The surface this nanobody covers is a patch of helix and neighbouring loops on its target, a transcriptional repressor, where oily side chains lie beside charged ones. All structures and binding effects described here are computed, and none has been measured.

The target sequence is: MPKIKWTPQRLAILKYLDGNKQHPSAEEIYEALSKDFPTMSVATVYNVLEFLKRTGRVKEIHVDPEKRRFDPDTTEHHHAICVKCKKVFDIYQKVELPDLHKYLTQFDILDAKLTVDVLCPECKKKKDFKLGLKEYKCSQCGSIRTAKHKPQKCPSCGSRGSLKEIKQH

The starting nanobody is: QVQLQESGGGLVQPGGSLRLSCAASGSTVSTNSVGWYRQAPGKQREPVAISFTRGSTDYAEPVKGRFTISRDNAQNKVYLQMNSLKPEDTAVYYCWLYEPGKPSESWGQGTQVTVSS

The predicted pose of the binder on its target:
């Protein structure tokens, strides 16, 4: 494992990130540490994060189109982002990706990552439909799902063609 | 409330070895950052060794290759094995624990290490 030469800023950012499940941006890290380091700039935080990426201590995740987010867990896993509240969630379960090499016959595939747009459990409860989302109920198992378009297959029971839109008020 | 209790300090000749132990209560070693800092007379407290939650370890430059931090998650303890000790290692050594979720630092009372002929 690569060794890191300590500076006060590098150590502070490492400590902040360790065990952090919030997937913070550089700006969020800067705001959290600026009281302790009043002369530190956001640019310095970015430079430290790039250094930590190069040394394998953090990875940048590309789940959020509006902010660069960082994950101290460098193990292989995937991410979901809530489209409403923008919270990022870890997906540690193994996910079988489709056989991509038949579409990329002249390429060496080095990596593939799953990114999932979701509506988190808390945001589901609020029934805010400004995002063009609709509710569907499965006629077979009764489960209720939110989606942009009617799914062909119920995610709970696997029944095809059983989802019916629930009228919204 | 987090409590950290160090032990294993003492007087040792140059080239000798000591093993420091830190027993934690009120928090878990396995889920947090843990480490050792030291403070020599007239100097500021400085980090010596840190073990991060995901298993990476970092050391201050003067102790690399001589000191090893380790954990015993079952006994909720942190250790510092100090080999090839030098007079400049003379200091009070503090156990340190950081809980990112709260965020808080906790410190032990310190144990004296003296390296002298």
């Amino acid at each position: 494992m690569p060794k890191i030469k300590w500076t006060p800023q590098r150590l502070a950012i490492l400590k902040y990130l360790d065990g952090n499940k919030q997937h913070p941006s550089a700006e969020e890290i800067y705001e959290a540490l600026s009281k302790d380091f009043p002369t530190m700039s956001v640019a310095t935080v970015y430079n430290v994060l790039e250094f930590l990426k190069r040394t394998g201590r953090v990875k940048e995740i590309h789940v959020d189109p509006e902010k660069r987010r960082f994950d101290p867990d460098t193990t292989e896993h995937h991410h979901a982002i809530c489209v409403k509240c923008k919270k990022v969630f870890d997906i540690y379960q193994k996910v079988e990706l489709p056989d991509l090499h038949k579409y990329l016959t002249q390429f060496d595939i080095l990596d593939a990552k799953l990114t999932v747009d979701v509506l988190c459990p808390e945001c589901k409860k609020k029934k805010d439909f400004k995002l063009g989302l609709k509710e569907y109920k499965c006629s077979q198992c009764g489960s209720i799902r939110t989606a942009k378009h009617k799914p062909q297959k119920c995610p709970s029971c696997g029944s095809r063609g059983s989802l019916k839109e629930i009228k919204q008020h | 409330q987090v409590q950290l209790q160090e032990s294993g300090g003492g007087l040792v000749q140059p080239g000798g070895s000591l093993r420091l132990s830190c027993a934690a209560s009120g928090s878990t070693v396995s889920t947090n950052s843990v480490g050792w800092y030291r403070q020599a007379p007239g100097k500021q407290r400085e980090p010596v060794a840190i073990s991060f939650t995901r298993g990476s370890t970092d050391y201050a430059e003067p102790v690399k290759g001589r000191f090893t931090i380790s954990r015993d998650n079952a006994q909720n303890k942190v250790y510092l094995q100090m080999n090839s000790l030098k007079p400049e290692d003379t200091a009070v050594y503090y156990c340190w624990l950081y809980e990112p979720g709260k965020p808080s630092e906790s410190w032990g009372q310190g144990t004296q290490v003296t390296v002298s002929s």

Residues are numbered sequentially along each chain, without an antibody numbering scheme. On the target, L11, L14 and K15 lie in a helix, while W6, D18 and G19 lie in loops. Each step edits the current lead, which at first is the starting nanobody, and is compared with it.

## Step 1: positions 33 and 105

What do S33->Q in CDR1 and E105->M in CDR3 do together? They bring a large predicted loss and are dropped. In the current lead, S33 hydrogen-bonds to target D18 and E105 forms a salt bridge with target K15. Methionine cannot supply that charge, but the variant has no reliable pose, and the two effects cannot be separated here.

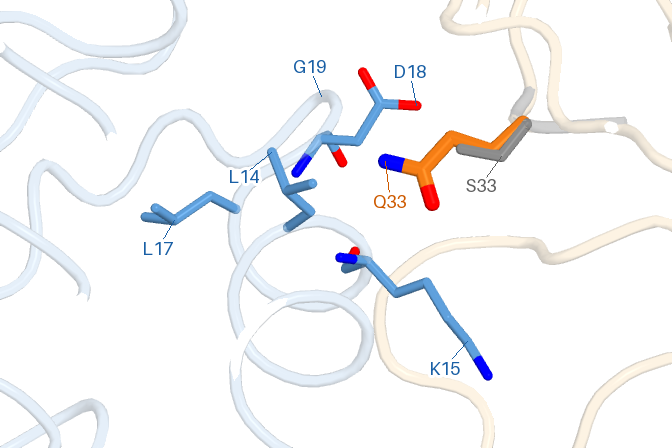
S33->Q is laid onto the earlier pose near target K15 and D18, with the old side chain gray, the new one orange and target residues blue. These views use one predicted model apiece and draw its polar contacts as dashes; some don't hold up in repeat predictions, and the text doesn't count them.

## Step 2: positions 52 and 56

How does CDR2 take F52->N with S56->W? The pair is expected to reduce affinity, so the current lead stays. F52 rests against target L14 and D18, and S56 hydrogen-bonds to target R57. No trustworthy pose emerges afterwards. Losing the phenyl ring could be costly, as could crowding a bulky tryptophan into a serine's place.

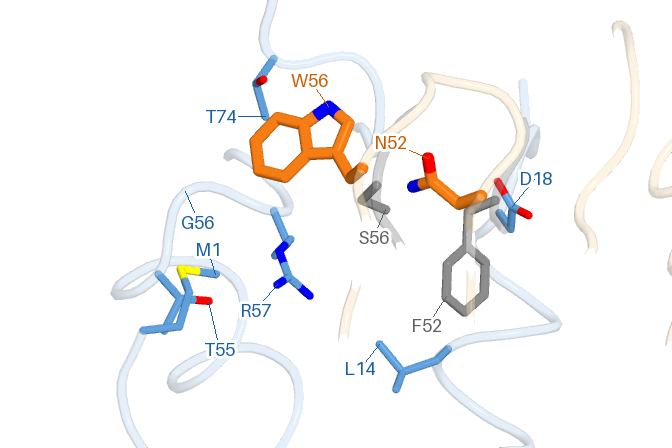
S56->W and F52->N are shown with target L14, D18 and R57.

## Step 3: positions 58 and 96

What comes of D58->L in CDR2 with W96->Y in CDR3? The prediction is essentially level, and neither edit is kept. L58 still lies against target W6 but gives up the aspartate's salt bridge to target R57, while Y96 touches target K15 as tryptophan did.

Elsewhere, binder Y37 gains a hydrogen bond to target K15, and the backbone of binder T57 gains one to target R57. Binder S33 loses its bond to target D18, and some packing goes too. These changes may roughly cancel.

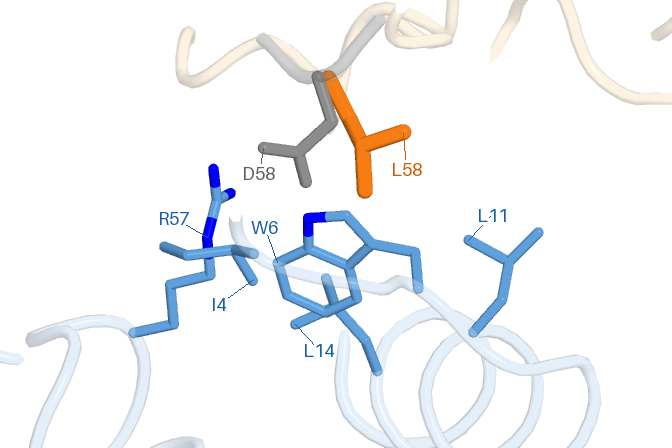
D58->L is shown with target W6, L11, L14 and R57.

## Step 4: positions 33 and 54

What about S33->I with R54->D in CDR2? This variant comes out far behind in the prediction and is set aside. Isoleucine lacks the hydroxyl that bonds to target D18, and aspartate puts a negative charge where R54 forms a salt bridge with target D73. Either could hurt, though there is no dependable pose to check.

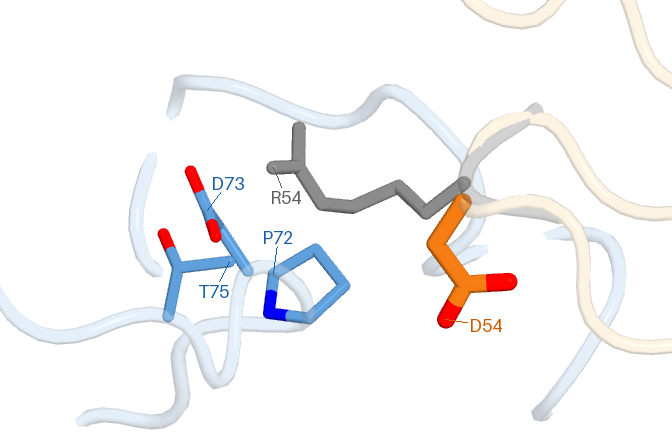
R54->D is laid onto the earlier pose beside target P72, D73 and T75.

## Step 5: positions 52 and 53

How do F52->H and T53->S fare? They are expected to hurt greatly and are not adopted. Binder T53 rests on target D18 and hydrogen-bonds to it through both backbone and side chain. Serine keeps the hydroxyl but lacks the methyl, and histidine offers target L14 a smaller, more polar ring than F52 does. The variant cannot be placed with confidence, so these explanations remain guesses.

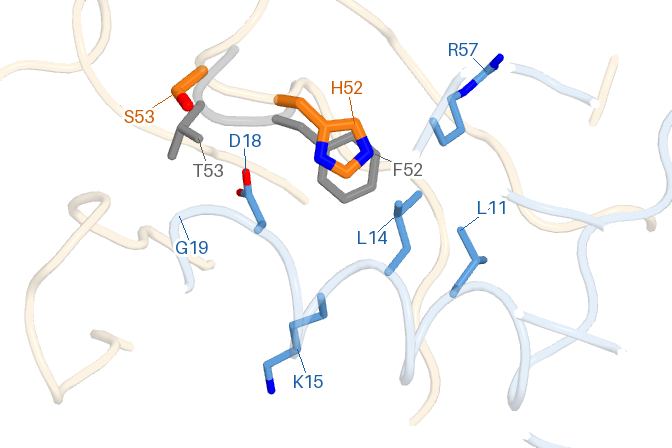
F52->H and T53->S are shown with target L14, K15 and D18.

## Step 6: position 33

What does S33->R do alone? It gives a large predicted loss, with no credible pose, and is discarded. Arginine might seem a natural replacement for the serine that bonds to acidic target D18. However, target K15 is also close, so the long, positive side chain may be repelled or lack room.

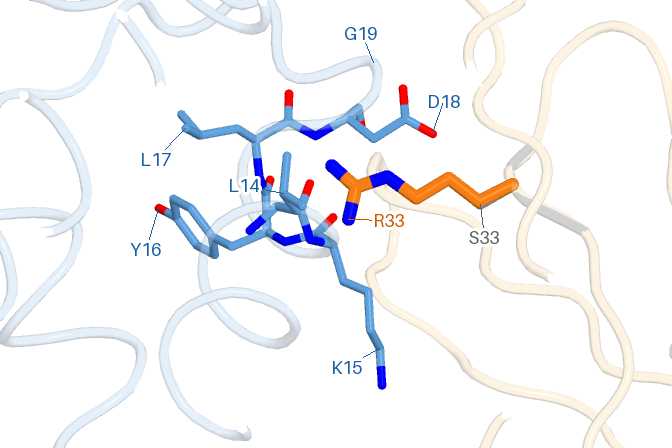
S33->R is laid onto the earlier pose near target K15, D18 and G19.

## Step 7: positions 33 and 54

What follows from S33->P with R54->K? Predicted affinity falls sharply, and the current lead stands. Proline cannot donate serine's hydrogen bond to target D18 and constrains the backbone. Lysine keeps the positive charge facing target D73, though with a different reach. Proline is the more drastic edit, but with no settled pose the blame stays unassigned.

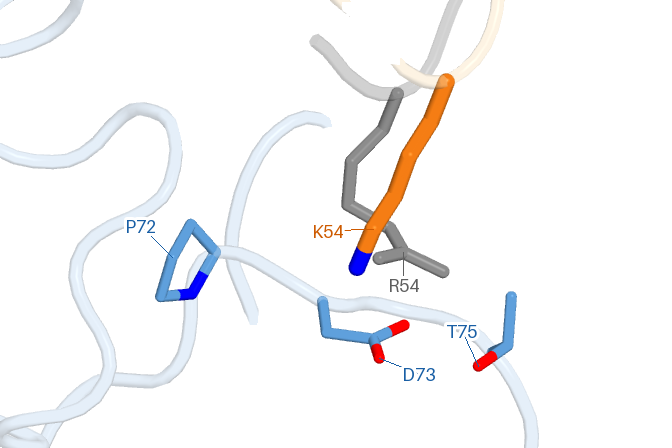
R54->K is laid onto the earlier pose beside target P72, D73 and T75.

## Step 8: position 59

What is the effect of Y59->M in CDR2? It is expected to reduce affinity and is left behind. Both side chains only graze target W6. Binder R54 gains a hydrogen bond to the backbone of target P72, while binder P100 slips off target D18. These contacts do not readily explain the loss.

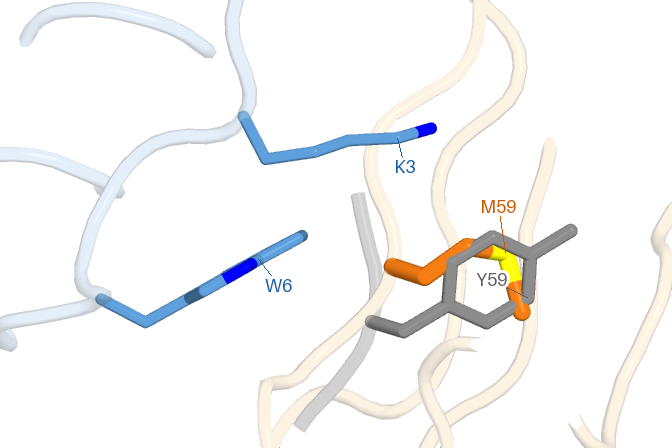
Y59->M is shown with target K3 and W6.

## Step 9: positions 58 and 98

How does D58->L do alongside Y98->Q in CDR3? The pair comes out ahead in the prediction and becomes the current lead. L58 again stays against target W6 and forgoes the salt bridge to target R57. Q98 packs against target K15, which tyrosine hardly reached.

The pose shifts. Binder Y37 hydrogen-bonds to target K15, binder G101 bonds backbone to backbone with target Y16, and binder P103 settles against that tyrosine. Binder P47 and I50 leave target W6, and binder P100 leaves target D18. A closer fit of CDR3 along the helix may explain the gain, but neither edit is tested alone.

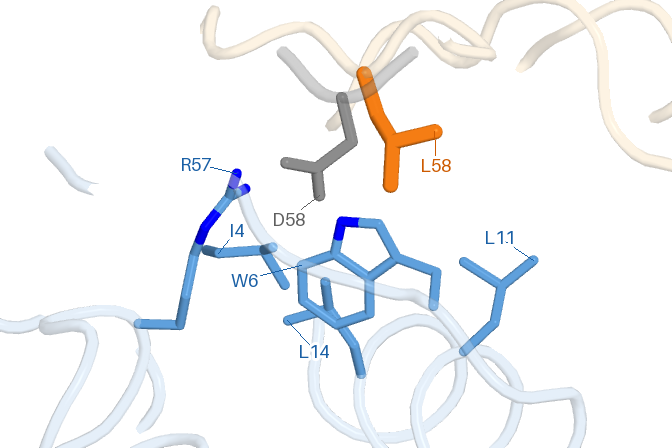
D58->L is shown among target W6, L11, L14 and R57.

## Step 10: positions 52 and 53

What happens with F52->Y and T53->S? A large loss is predicted, and both edits are dropped. Tyrosine adds a hydroxyl to the ring lying against target L14 and D18, while serine trims the side chain holding target D18. Both edits are chemically modest, yet the variant finds no convincing pose.

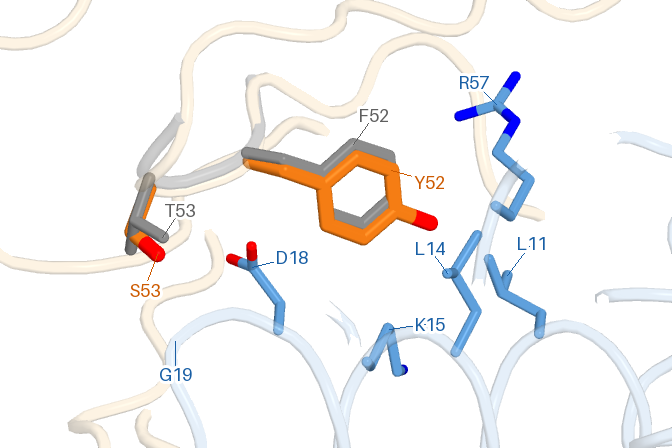
F52->Y and T53->S are laid onto the earlier pose near target L14, D18 and R57.

## Step 11: positions 33 and 100

What does S33->Q do with P100->A in CDR3? Together they are expected to enhance affinity, and both join the current lead. In place of serine's bond to target D18, Q33 hydrogen-bonds to the backbone of target K15 and lies against both residues. Its long, neutral, polar side chain seems to suit a spot between opposite charges.

A100 keeps proline's contact with target G19. Binder G101 moves its backbone bond from target Y16 to D18, and binder R54 stops packing against target D73. The credit cannot be divided between the edits.

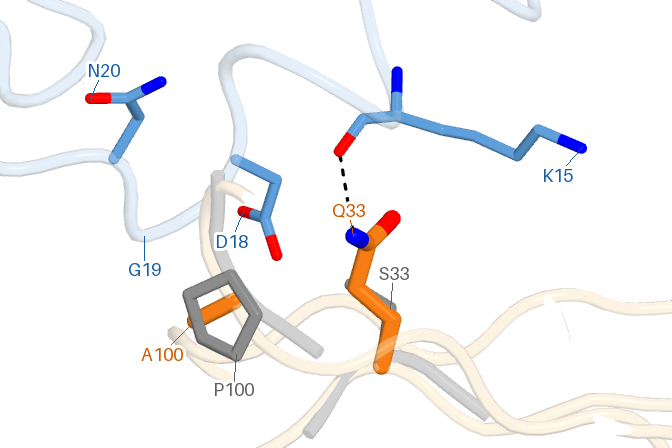
P100->A and S33->Q are shown with target K15, D18, G19 and N20.

## Step 12: position 105

What does E105->M do by itself? It comes out far behind in the prediction and is rejected. Methionine touches target K15 but cannot form glutamate's salt bridge. Binder Q33 gains a hydrogen bond to target D18, while binder G101 loses its own. The missing charge pair is the likeliest cause, and it may also account for step 1.

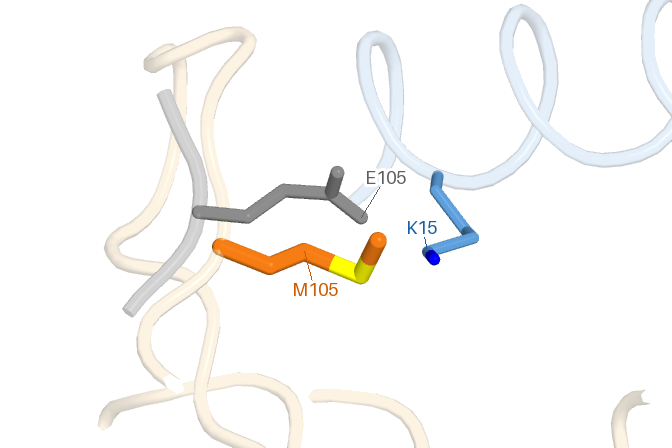
E105->M is shown beside target K15.

## Step 13: position 96

How does W96->Y fare alone? It brings a predicted gain and is carried forward. The smaller ring still rests on target K15, and binder I50 now reaches that lysine too. Binder Q33 trades packing on target D18 for a hydrogen bond, binder R54 returns to target D73, and binder G101 loses its bond to target D18.

Tyrosine may give its neighbours room to settle. The same edit was part of a level result in step 3, so its value may depend on its surroundings.

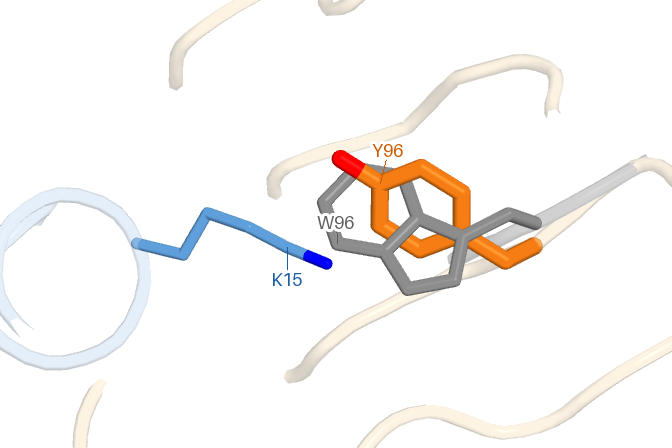
W96->Y is shown beside target K15.

## Step 14: positions 52 and 96

What about F52->Y with Y96->A? The pair is expected to hurt badly and is not retained. Alanine removes the ring that covers target K15, and tyrosine adds polarity near target L14. No reliable pose remains to show which matters more.

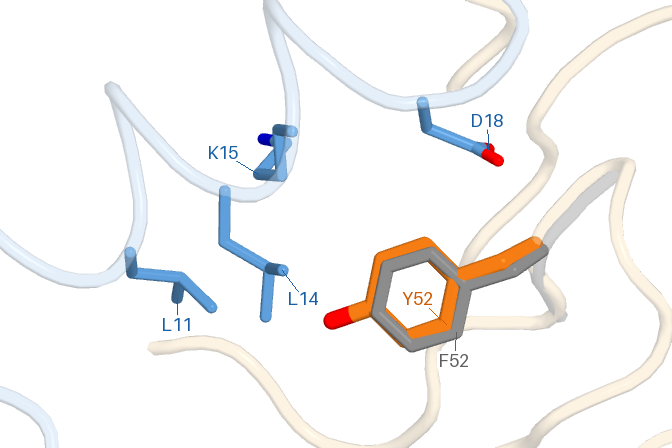
F52->Y is laid onto the earlier pose with target L11, L14, K15 and D18.

## Step 15: position 52

What does F52->Y do without a partner? It produces a large predicted loss and no dependable pose, so F52 stays. The phenyl ring's place against target L14 and D18 may leave no room or bonding partner for a hydroxyl. This edit could therefore explain steps 10 and 14 without help from the accompanying ones.

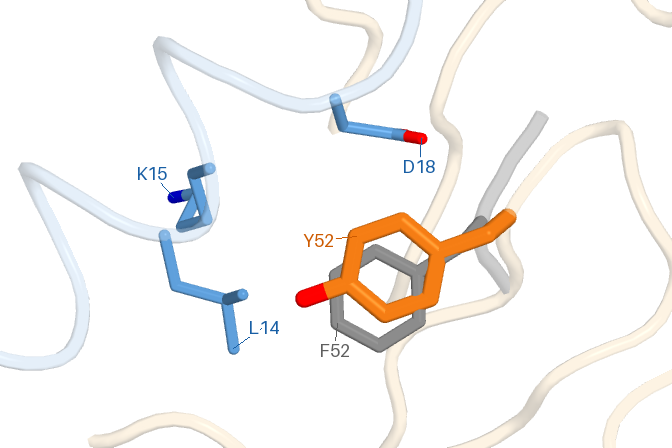
F52->Y is laid onto the earlier pose beside target L14, K15 and D18.

## Step 16: positions 58 and 102

How do L58->V and K102->R in CDR3 fare? They are expected to reduce affinity greatly, and the current lead is unchanged. The shorter valine still touches target W6, while arginine loses lysine's faint contact with target Y16. Binder F52 gains packing on target K15, binder E105 loses it, and binder P103 leaves target A32. CDR3 may be loosening, but these small changes hardly explain so large a loss.

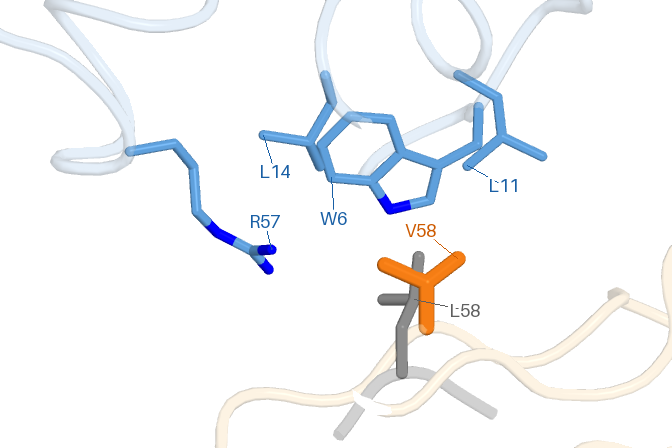
L58->V is shown with target W6, L11, L14 and R57.

## What the predictions favor

The best design is the one from step 13, carrying S33->Q, D58->L, W96->Y, Y98->Q and P100->A. It comes out far ahead of the start in the prediction, with a moderately confident interface.

Its sequence is: QVQLQESGGGLVQPGGSLRLSCAASGSTVSTNQVGWYRQAPGKQREPVAISFTRGSTLYAEPVKGRFTISRDNAQNKVYLQMNSLKPEDTAVYYCYLQEAGKPSESWGQGTQVTVSS

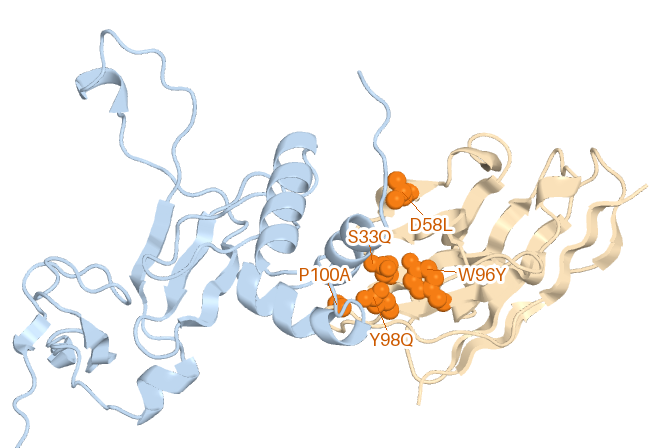
The final complex shows the target in pale blue and the binder in pale orange, with side chains that differ from the start as orange spheres.

The modelled interface centres on target K15 and D18. Around K15, the predictions favor a negative charge at binder position 105 and tyrosine over tryptophan at 96, with framework Y37 adding a hydrogen bond. D18 is held by neutral polar side chains, binder Q33 and T53.

The target's oily surface takes nonpolar partners: binder F52 on L14, P47 and I50 on L11, and L58 on W6. At the edges, binder R54 meets target D73, binder A100 meets target G19, and binder P103 meets target Y16 and A32.

The clearest edits to avoid, each predicted to hurt alone, are tyrosine at binder position 52, arginine at 33, and methionine at 105 or 59. Replacements for binder T53 and R54 appear only in losing pairs, so keeping both is prudent, although their separate importance is untested.